Nanobody substitutions against a DUF721 domain

The target is a DUF721 domain-containing protein from Bacteroidota, or possibly one domain of it: MKSLEELFGDYAQKPELDGKLKETRIRQAWASIAGEYIDKYTTYLRLRDDSLLVEINDSTLRHELFLHKEEVLEKVNAFLGEQLVNHIQIR

The starting binder is a 117-residue nanobody: DVQLVESGGGVVQPGGSLRLSCVASGYTSSITLIGWYRQAPGKEREKVAHILLNGDITYADSAKGRFTISRDESKNTVYLQMNSLRPEDTAAYYCRAFDDVSVEFYWGQGTLVTVSS

In silico complex, binder last:
Amino acid sequence: MKSLEELFGDYAQKPELDGKLKETRIRQAWASIAGEYIDKYTTYLRLRDDSLLVEINDSTLRHELFLHKEEVLEKVNAFLGEQLVNHIQIR
Amino acid sequence: DVQLVESGGGVVQPGGSLRLSCVASGYTSSITLIGWYRQAPGKEREKVAHILLNGDITYADSAKGRFTISRDESKNTVYLQMNSLRPEDTAAYYCRAFDDVSVEFYWGQGTLVTVSS
């Protein structure tokens, strides 16, 4: 016999829903993770599988993120508490 | 605030072993990553190993097969077991933690490891 909590727990563990919640958490903390200026000029942020897709409307800040992408990647996974994101794709 | 205190450093011969400890205190409930960095004289600080909240572990290539990170949850303590030590492992070893509320890394003061023949 399953409780309502167990049924909602099974539903909440769907990969698509779990990934969307994690993407939202990253977006909400993006200024703290990547920096205020990078956040301000970020026009697109999506988590797809193990890749974080980021579009930045400024060529200088795009290059800055590229130079520090290993540190940002580590911060993303540390923020999530798991080794989920292996790549950052910067456009 | 989170405070990190390292211990277990010392002088050993090549091929020897050491176990480093890092004790976390303060507001530790939001720590989601804890691990080890090292800095040799005149060099940049480099990652050695870390463990994430869910238990995922990452090692630097230089540490794989020789070093083991582990956690004692009941004591807020993380260990670095270092085996088959080499002179190039000589460095100050720093504990580092990430706090997901402040979204910042915190550092310990370091413990010195010297491997000399």

Residues are numbered sequentially along each chain, without an antibody numbering scheme. All structures and effects on binding here are computed predictions, not measurements.

The starting site centres on the target helix carrying E74, K75, A78 and F79, and the following loop, G81 to Q83. Binder Y37, K47 and R96 surround target E74 with a hydrogen bond and salt bridges. From CDR1, T32 hydrogen-bonds to the backbone of target A78, and L33 rests against that residue. CDR2 follows the target loop with L52, L53, N54 and D56, while CDR3 covers the helix with F98, D100, V103 and F105. Each mutant is made from the best design so far, the incumbent, and compared with it.

The T32G+L33F+L53V+D56A mutant shows greatly reduced predicted binding. Glycine removes the hydroxyl at 32 and the hydrogen bond to target A78, although F33 still lies against that alanine. V53 and its neighbour N54 lose their backbone bonds to target G81, and A56 lets go of target Q83. A new salt bridge from binder E104 to target K75 apparently cannot compensate.

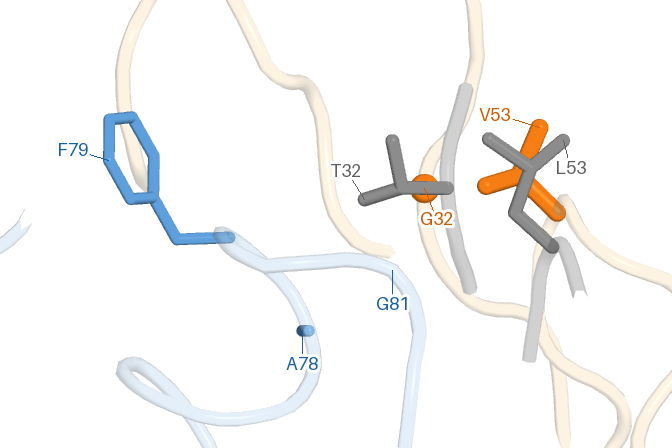
T32G and L53V beside target A78, F79 and G81, with old side chains gray, new ones orange and target residues blue. The close-ups each come from a single predicted structure, whose polar contacts are dashed; the discussion ignores those that don't recur across predictions.

Set against the incumbent, L52F+L53F+R96Y+F98M is predicted to be a much weaker binder. The pose shifts and the new rings reach more surface, with F53 meeting target F8, Y11 and A12, while M98 keeps the old partners of F98. Tyrosine at 96, however, cannot replace the salt bridge to target E74, a plausible cost that this combination does not isolate.

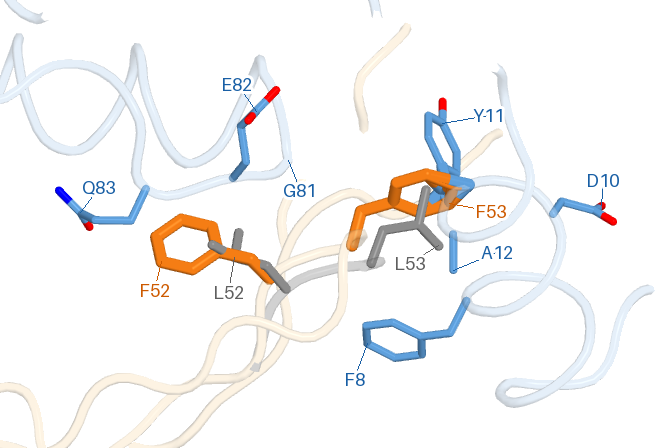
L52F and L53F near target F8, Y11 and G81 to Q83, with the old binder superposed on the new pose.

In T32M+L52M+F98Y+V103T, modelled recognition of the target is far poorer. No reliable pose emerges, so we have only the old contacts to reason from. The substitutions remove the hydroxyl at 32, change the shape against the target loop and add polar groups beside target F79.

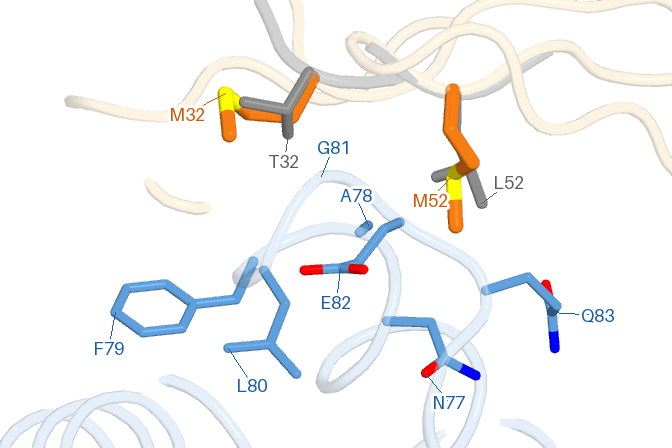
L52M and T32M with target residues N77 to Q83.

Introducing L52Y+L53F+D56V+F105L severely compromises predicted affinity. The original residues line target G81 to Q83 and, for F105, target E74 and K75. Crowding in CDR2 or loss of the ring over the helix could be responsible, but the complex is too uncertain to tell.

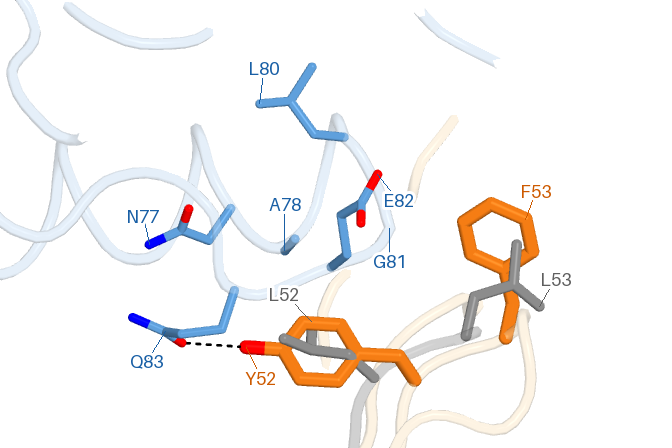
L52Y and L53F with target N77, A78 and L80 to Q83.

The L33E mutant shows sharply reduced computed binding and cannot be placed with confidence. Leucine had covered the methyl group of target A78. A carboxylate there would probably be partly buried, and close to the like charge of target E74.

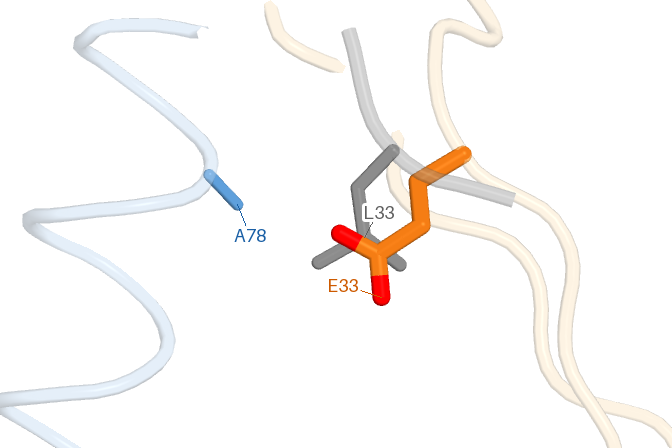
L33E beside target A78.

Compared with the incumbent, H50S+L52N+N54H+R96N is expected to bind far more weakly. The nanobody adopts a different pose, without the packing of L52 along the target loop, the N54 backbone bond to target G81 or the R96 salt bridge to target E74. H50 had made only marginal contact. With so much removed together, no single substitution can be blamed.

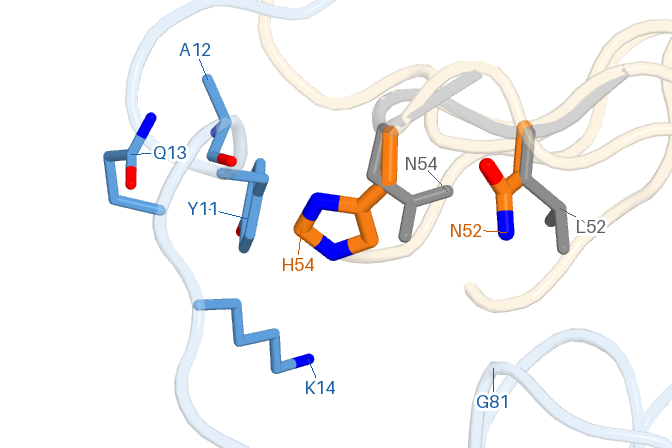
L52N and N54H near target Y11 to K14 and G81, with the old binder overlaid on the new pose.

With N54T, predicted recognition is poorer. Threonine keeps the backbone bond to target G81 and the contact with target E82, but binder D56 disengages from target Q83. A beta-branched side chain may suit this part of CDR2 less well, though the contacts do not establish that.

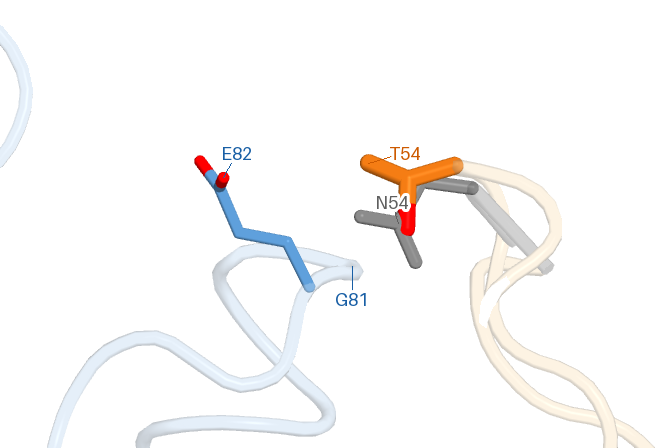
N54T beside target G81 and E82.

D56N leaves predicted affinity about where it was. Asparagine gives up the hydrogen bond and packing with target Q83, while a shift in pose brings binder L53 and N54 against target Y11, and binder R71 against target F8. Either the old contact is worth little or the new ones offset it. The starting design remains the incumbent.

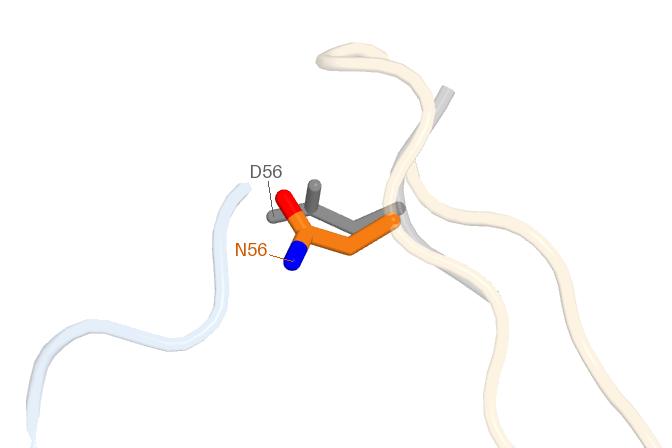
D56N with the old binder superposed on the new pose and no target residue near enough to draw.

The L52S mutant shows a large drop in predicted binding. Leucine had spanned target G81, E82 and Q83, whereas serine makes no lasting contact. As the pose moves, binder T32 and L33 leave target A78, and binder K47 loses its salt bridge to target E74. The bulk of L52 seems to help seat the whole nanobody.

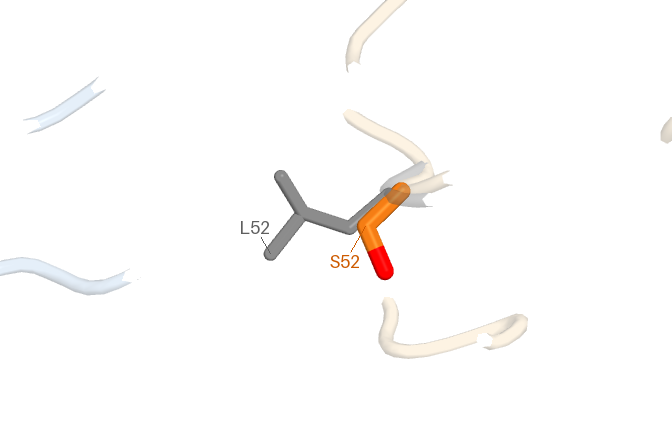
L52S with the old binder overlaid on the new pose and no target residue within drawing range.

Set against the incumbent, L53A is a stronger predicted binder. Alanine keeps the backbone bond to target G81 and, in a shifted pose, sits against target F8 and Y11. Binder S29 now pairs backbone to backbone with target G9 and D10 and also hydrogen-bonds to the D10 side chain, although binder K47 loses its salt bridge. The smaller side chain probably lets the target's N-terminal segment settle against CDR1. This mutant becomes the incumbent.

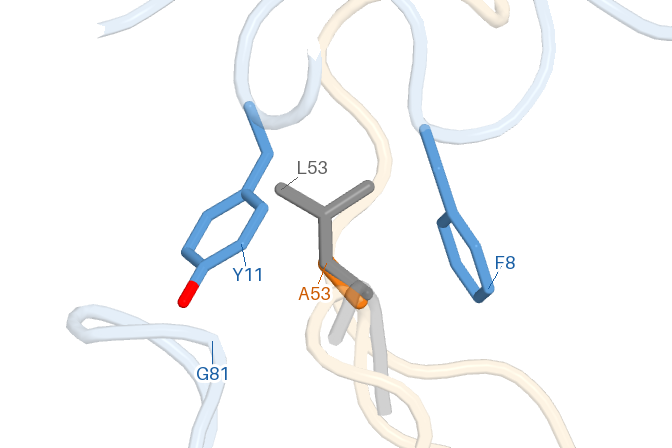
L53A with target F8, Y11 and G81, the old binder superposed on the new pose.

In T28V+D99S+D100S+F105W, computed recognition is better. V28 turns a glancing contact into packing against target E6, and the larger ring of W105 covers target A78 as well as E74. S100 stays on target F79 but gives up the salt bridges that D100 made in the incumbent with target K14 and R25. Position 99 has no steady partner before or after. The added packing may outweigh the lost charge pairs, but the credit cannot be divided. All four substitutions are carried forward alongside L53A.

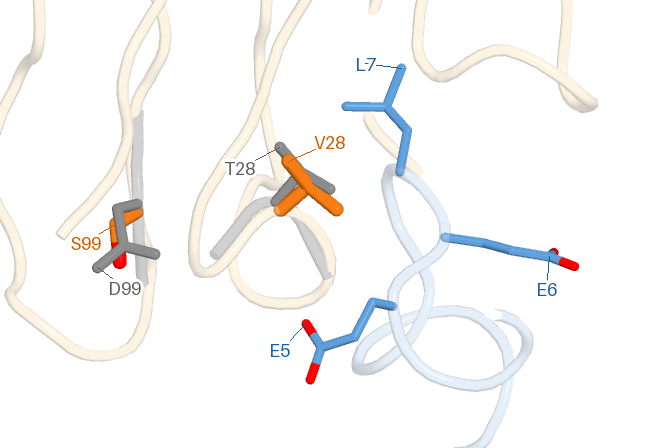
T28V and D99S, with target E5, E6 and L7.

Introduced into this incumbent, I31V roughly conserves predicted affinity. Valine meets target L7 and F8 as isoleucine did, so the extra carbon appears dispensable on this hydrophobic patch. The substitution is not kept.

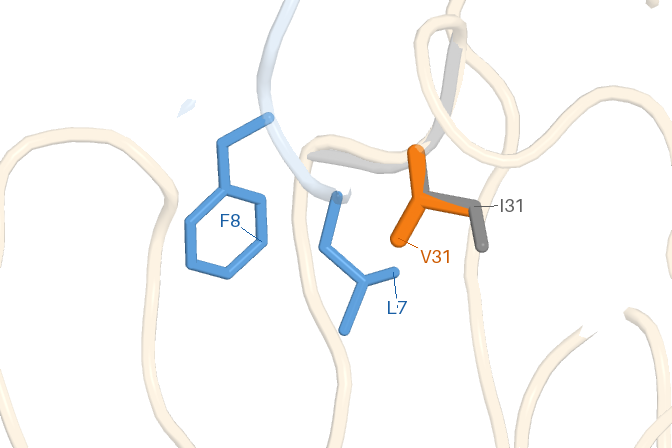
I31V beside target L7 and F8.

The T32K+L52R+A53F+F98L mutant shows much reduced modelled binding, with no dependable pose. Long cationic side chains replace the threonine bonded to target A78 and the leucine along the target loop. A ring enters the small space by target F8 and Y11, and another is taken off the helix. Any of these could disturb the fit.

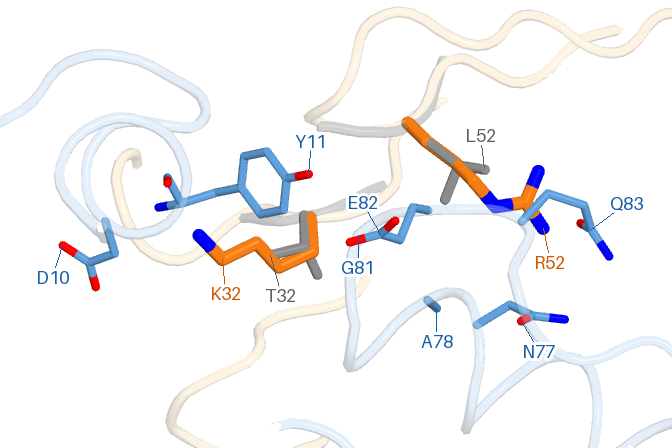
L52R and T32K laid onto the earlier pose, near target D10, Y11, N77, A78 and G81 to Q83.

Next to the incumbent, I31P+I51T+F98I+V103I is a far weaker binder by prediction. Binder I31 and I51 had both touched target F8, while F98 and V103 shared target F79. Proline could distort CDR1, threonine adds polarity and the isoleucines reshape the CDR3 surface, but without a trustworthy pose these remain conjectures.

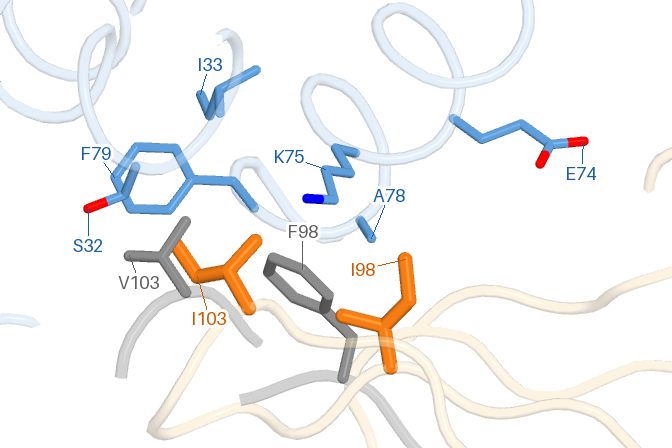
V103I and F98I with target S32, I33, E74, K75, A78 and F79.

With Y27N, predicted recognition is essentially intact. The tyrosine only grazed target E5 and D10, and asparagine has no regular partner, as one would expect at the rim of an interface. The incumbent keeps Y27.

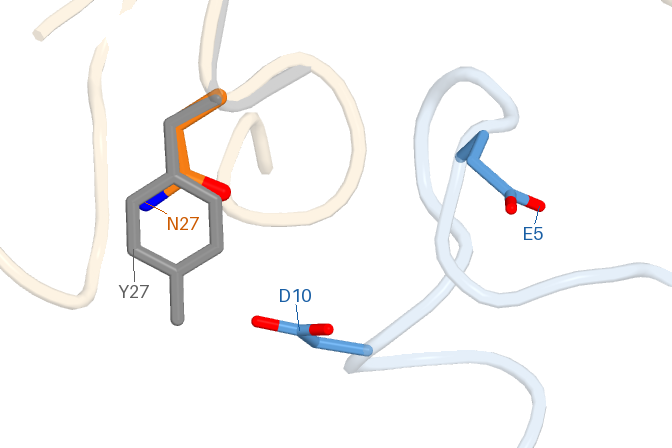
Y27N near target E5 and D10.

L33Y gives a computed affinity close to the incumbent's. The ring preserves packing against target A78 and its hydroxyl bonds to target E74, while binder R96 loses its salt bridge to that same glutamate. This looks like an exchange of polar partners. Unlike glutamate at 33, tyrosine still offers a broad nonpolar face, which may be why it is tolerated. L33 stays.

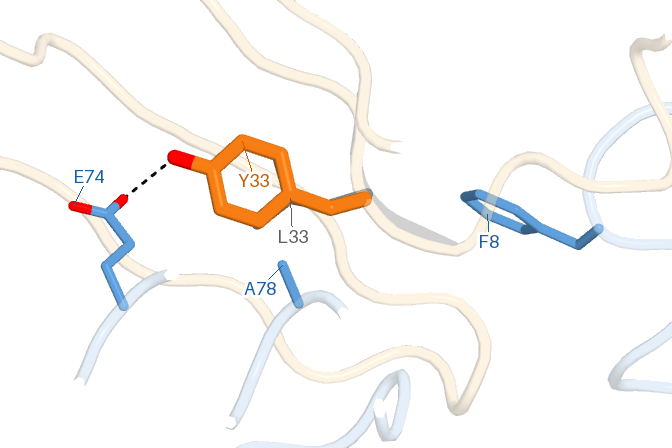
L33Y with target F8, E74 and A78.

The L33W+V103Y+E104Q+W105R mutant shows heavily reduced predicted binding, and its placement is unresolved. Larger rings may crowd target A78 and the patch of target S32, I33 and F79 that V103 occupied. Arginine also replaces the indole lying over target E74 and A78. Binder E104 had no stable contact to lose.

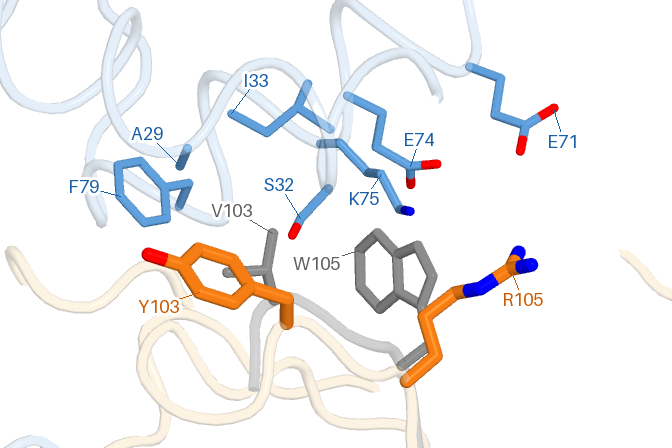
V103Y and W105R laid onto the earlier pose, near target S32, I33, E74, K75 and F79.

Set against the incumbent, S100L is predicted to bind much more weakly. Leucine still touches target F79, but the pose shifts and binder S29, over in CDR1, loses its backbone bonds to target G9 and D10. Since both aspartate and serine are compatible with that pairing, the bulkier nonpolar side chain probably pushes the partners out of register.

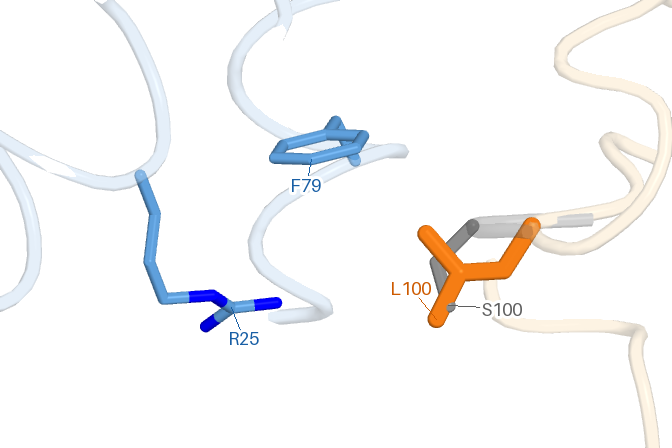
S100L beside target R25 and F79.

In E104D, modelled recognition is about unchanged. Glutamate had no persistent contact and aspartate only brushes target K75, so shortening this acid seems to matter little. It is not carried forward.

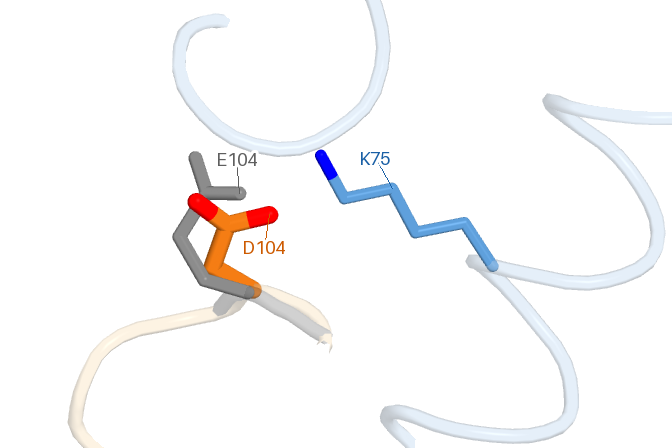
E104D near target K75.

The best design overall is T28V+L53A+D99S+D100S+F105W, which has a confidently modelled interface and is predicted to bind far better than the starting nanobody.

Its sequence is: DVQLVESGGGVVQPGGSLRLSCVASGYVSSITLIGWYRQAPGKEREKVAHILANGDITYADSAKGRFTISRDESKNTVYLQMNSLRPEDTAAYYCRAFSSVSVEWYWGQGTLVTVSS

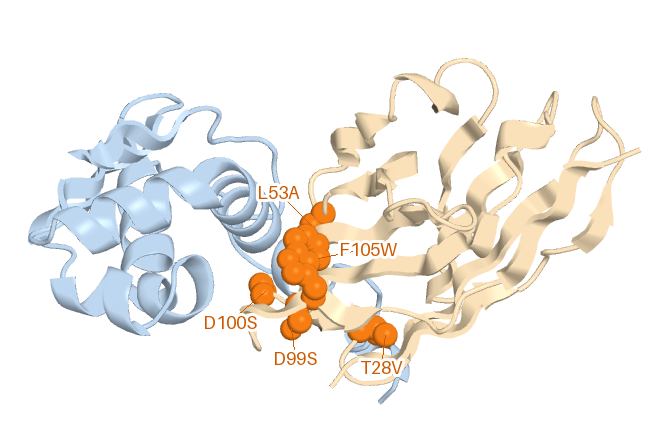
The whole final complex, with the target pale blue, the binder pale orange and side chains that differ from the start as orange spheres.

The predictions favor a binder that holds the target's E74 to F79 helix, the following loop and the N-terminal segment together. On the helix, binder Y37, R96 and K47, whose salt bridge is present again in the final model, supply polar and cationic partners for target E74. Binder L33, F98, V103 and W105 provide the hydrophobic cover around target A78 and F79, and T32 bonds to the target backbone. Most of these were changed only in combination, if at all, so their individual worth is uncertain. Position 33 accepts leucine or tyrosine but is predicted to fare badly with glutamate.

Along the loop, the favored arrangement is leucine at 52, a small alanine at 53 and asparagine at 54, with the latter two bonding through their backbones to target G81. At the target's N-terminal segment, binder I31, I34, I51, A53 and R71 gather around target F8, V28 meets target E6, and S29 pairs with target G9 and D10. A small polar residue at 100 appears to preserve that pairing, while 27, 31 and 104 tolerate the single changes tried. The predictions argue against shrinking 52 to serine, putting threonine at 54 or leucine at 100, and replacing several central packing residues at once.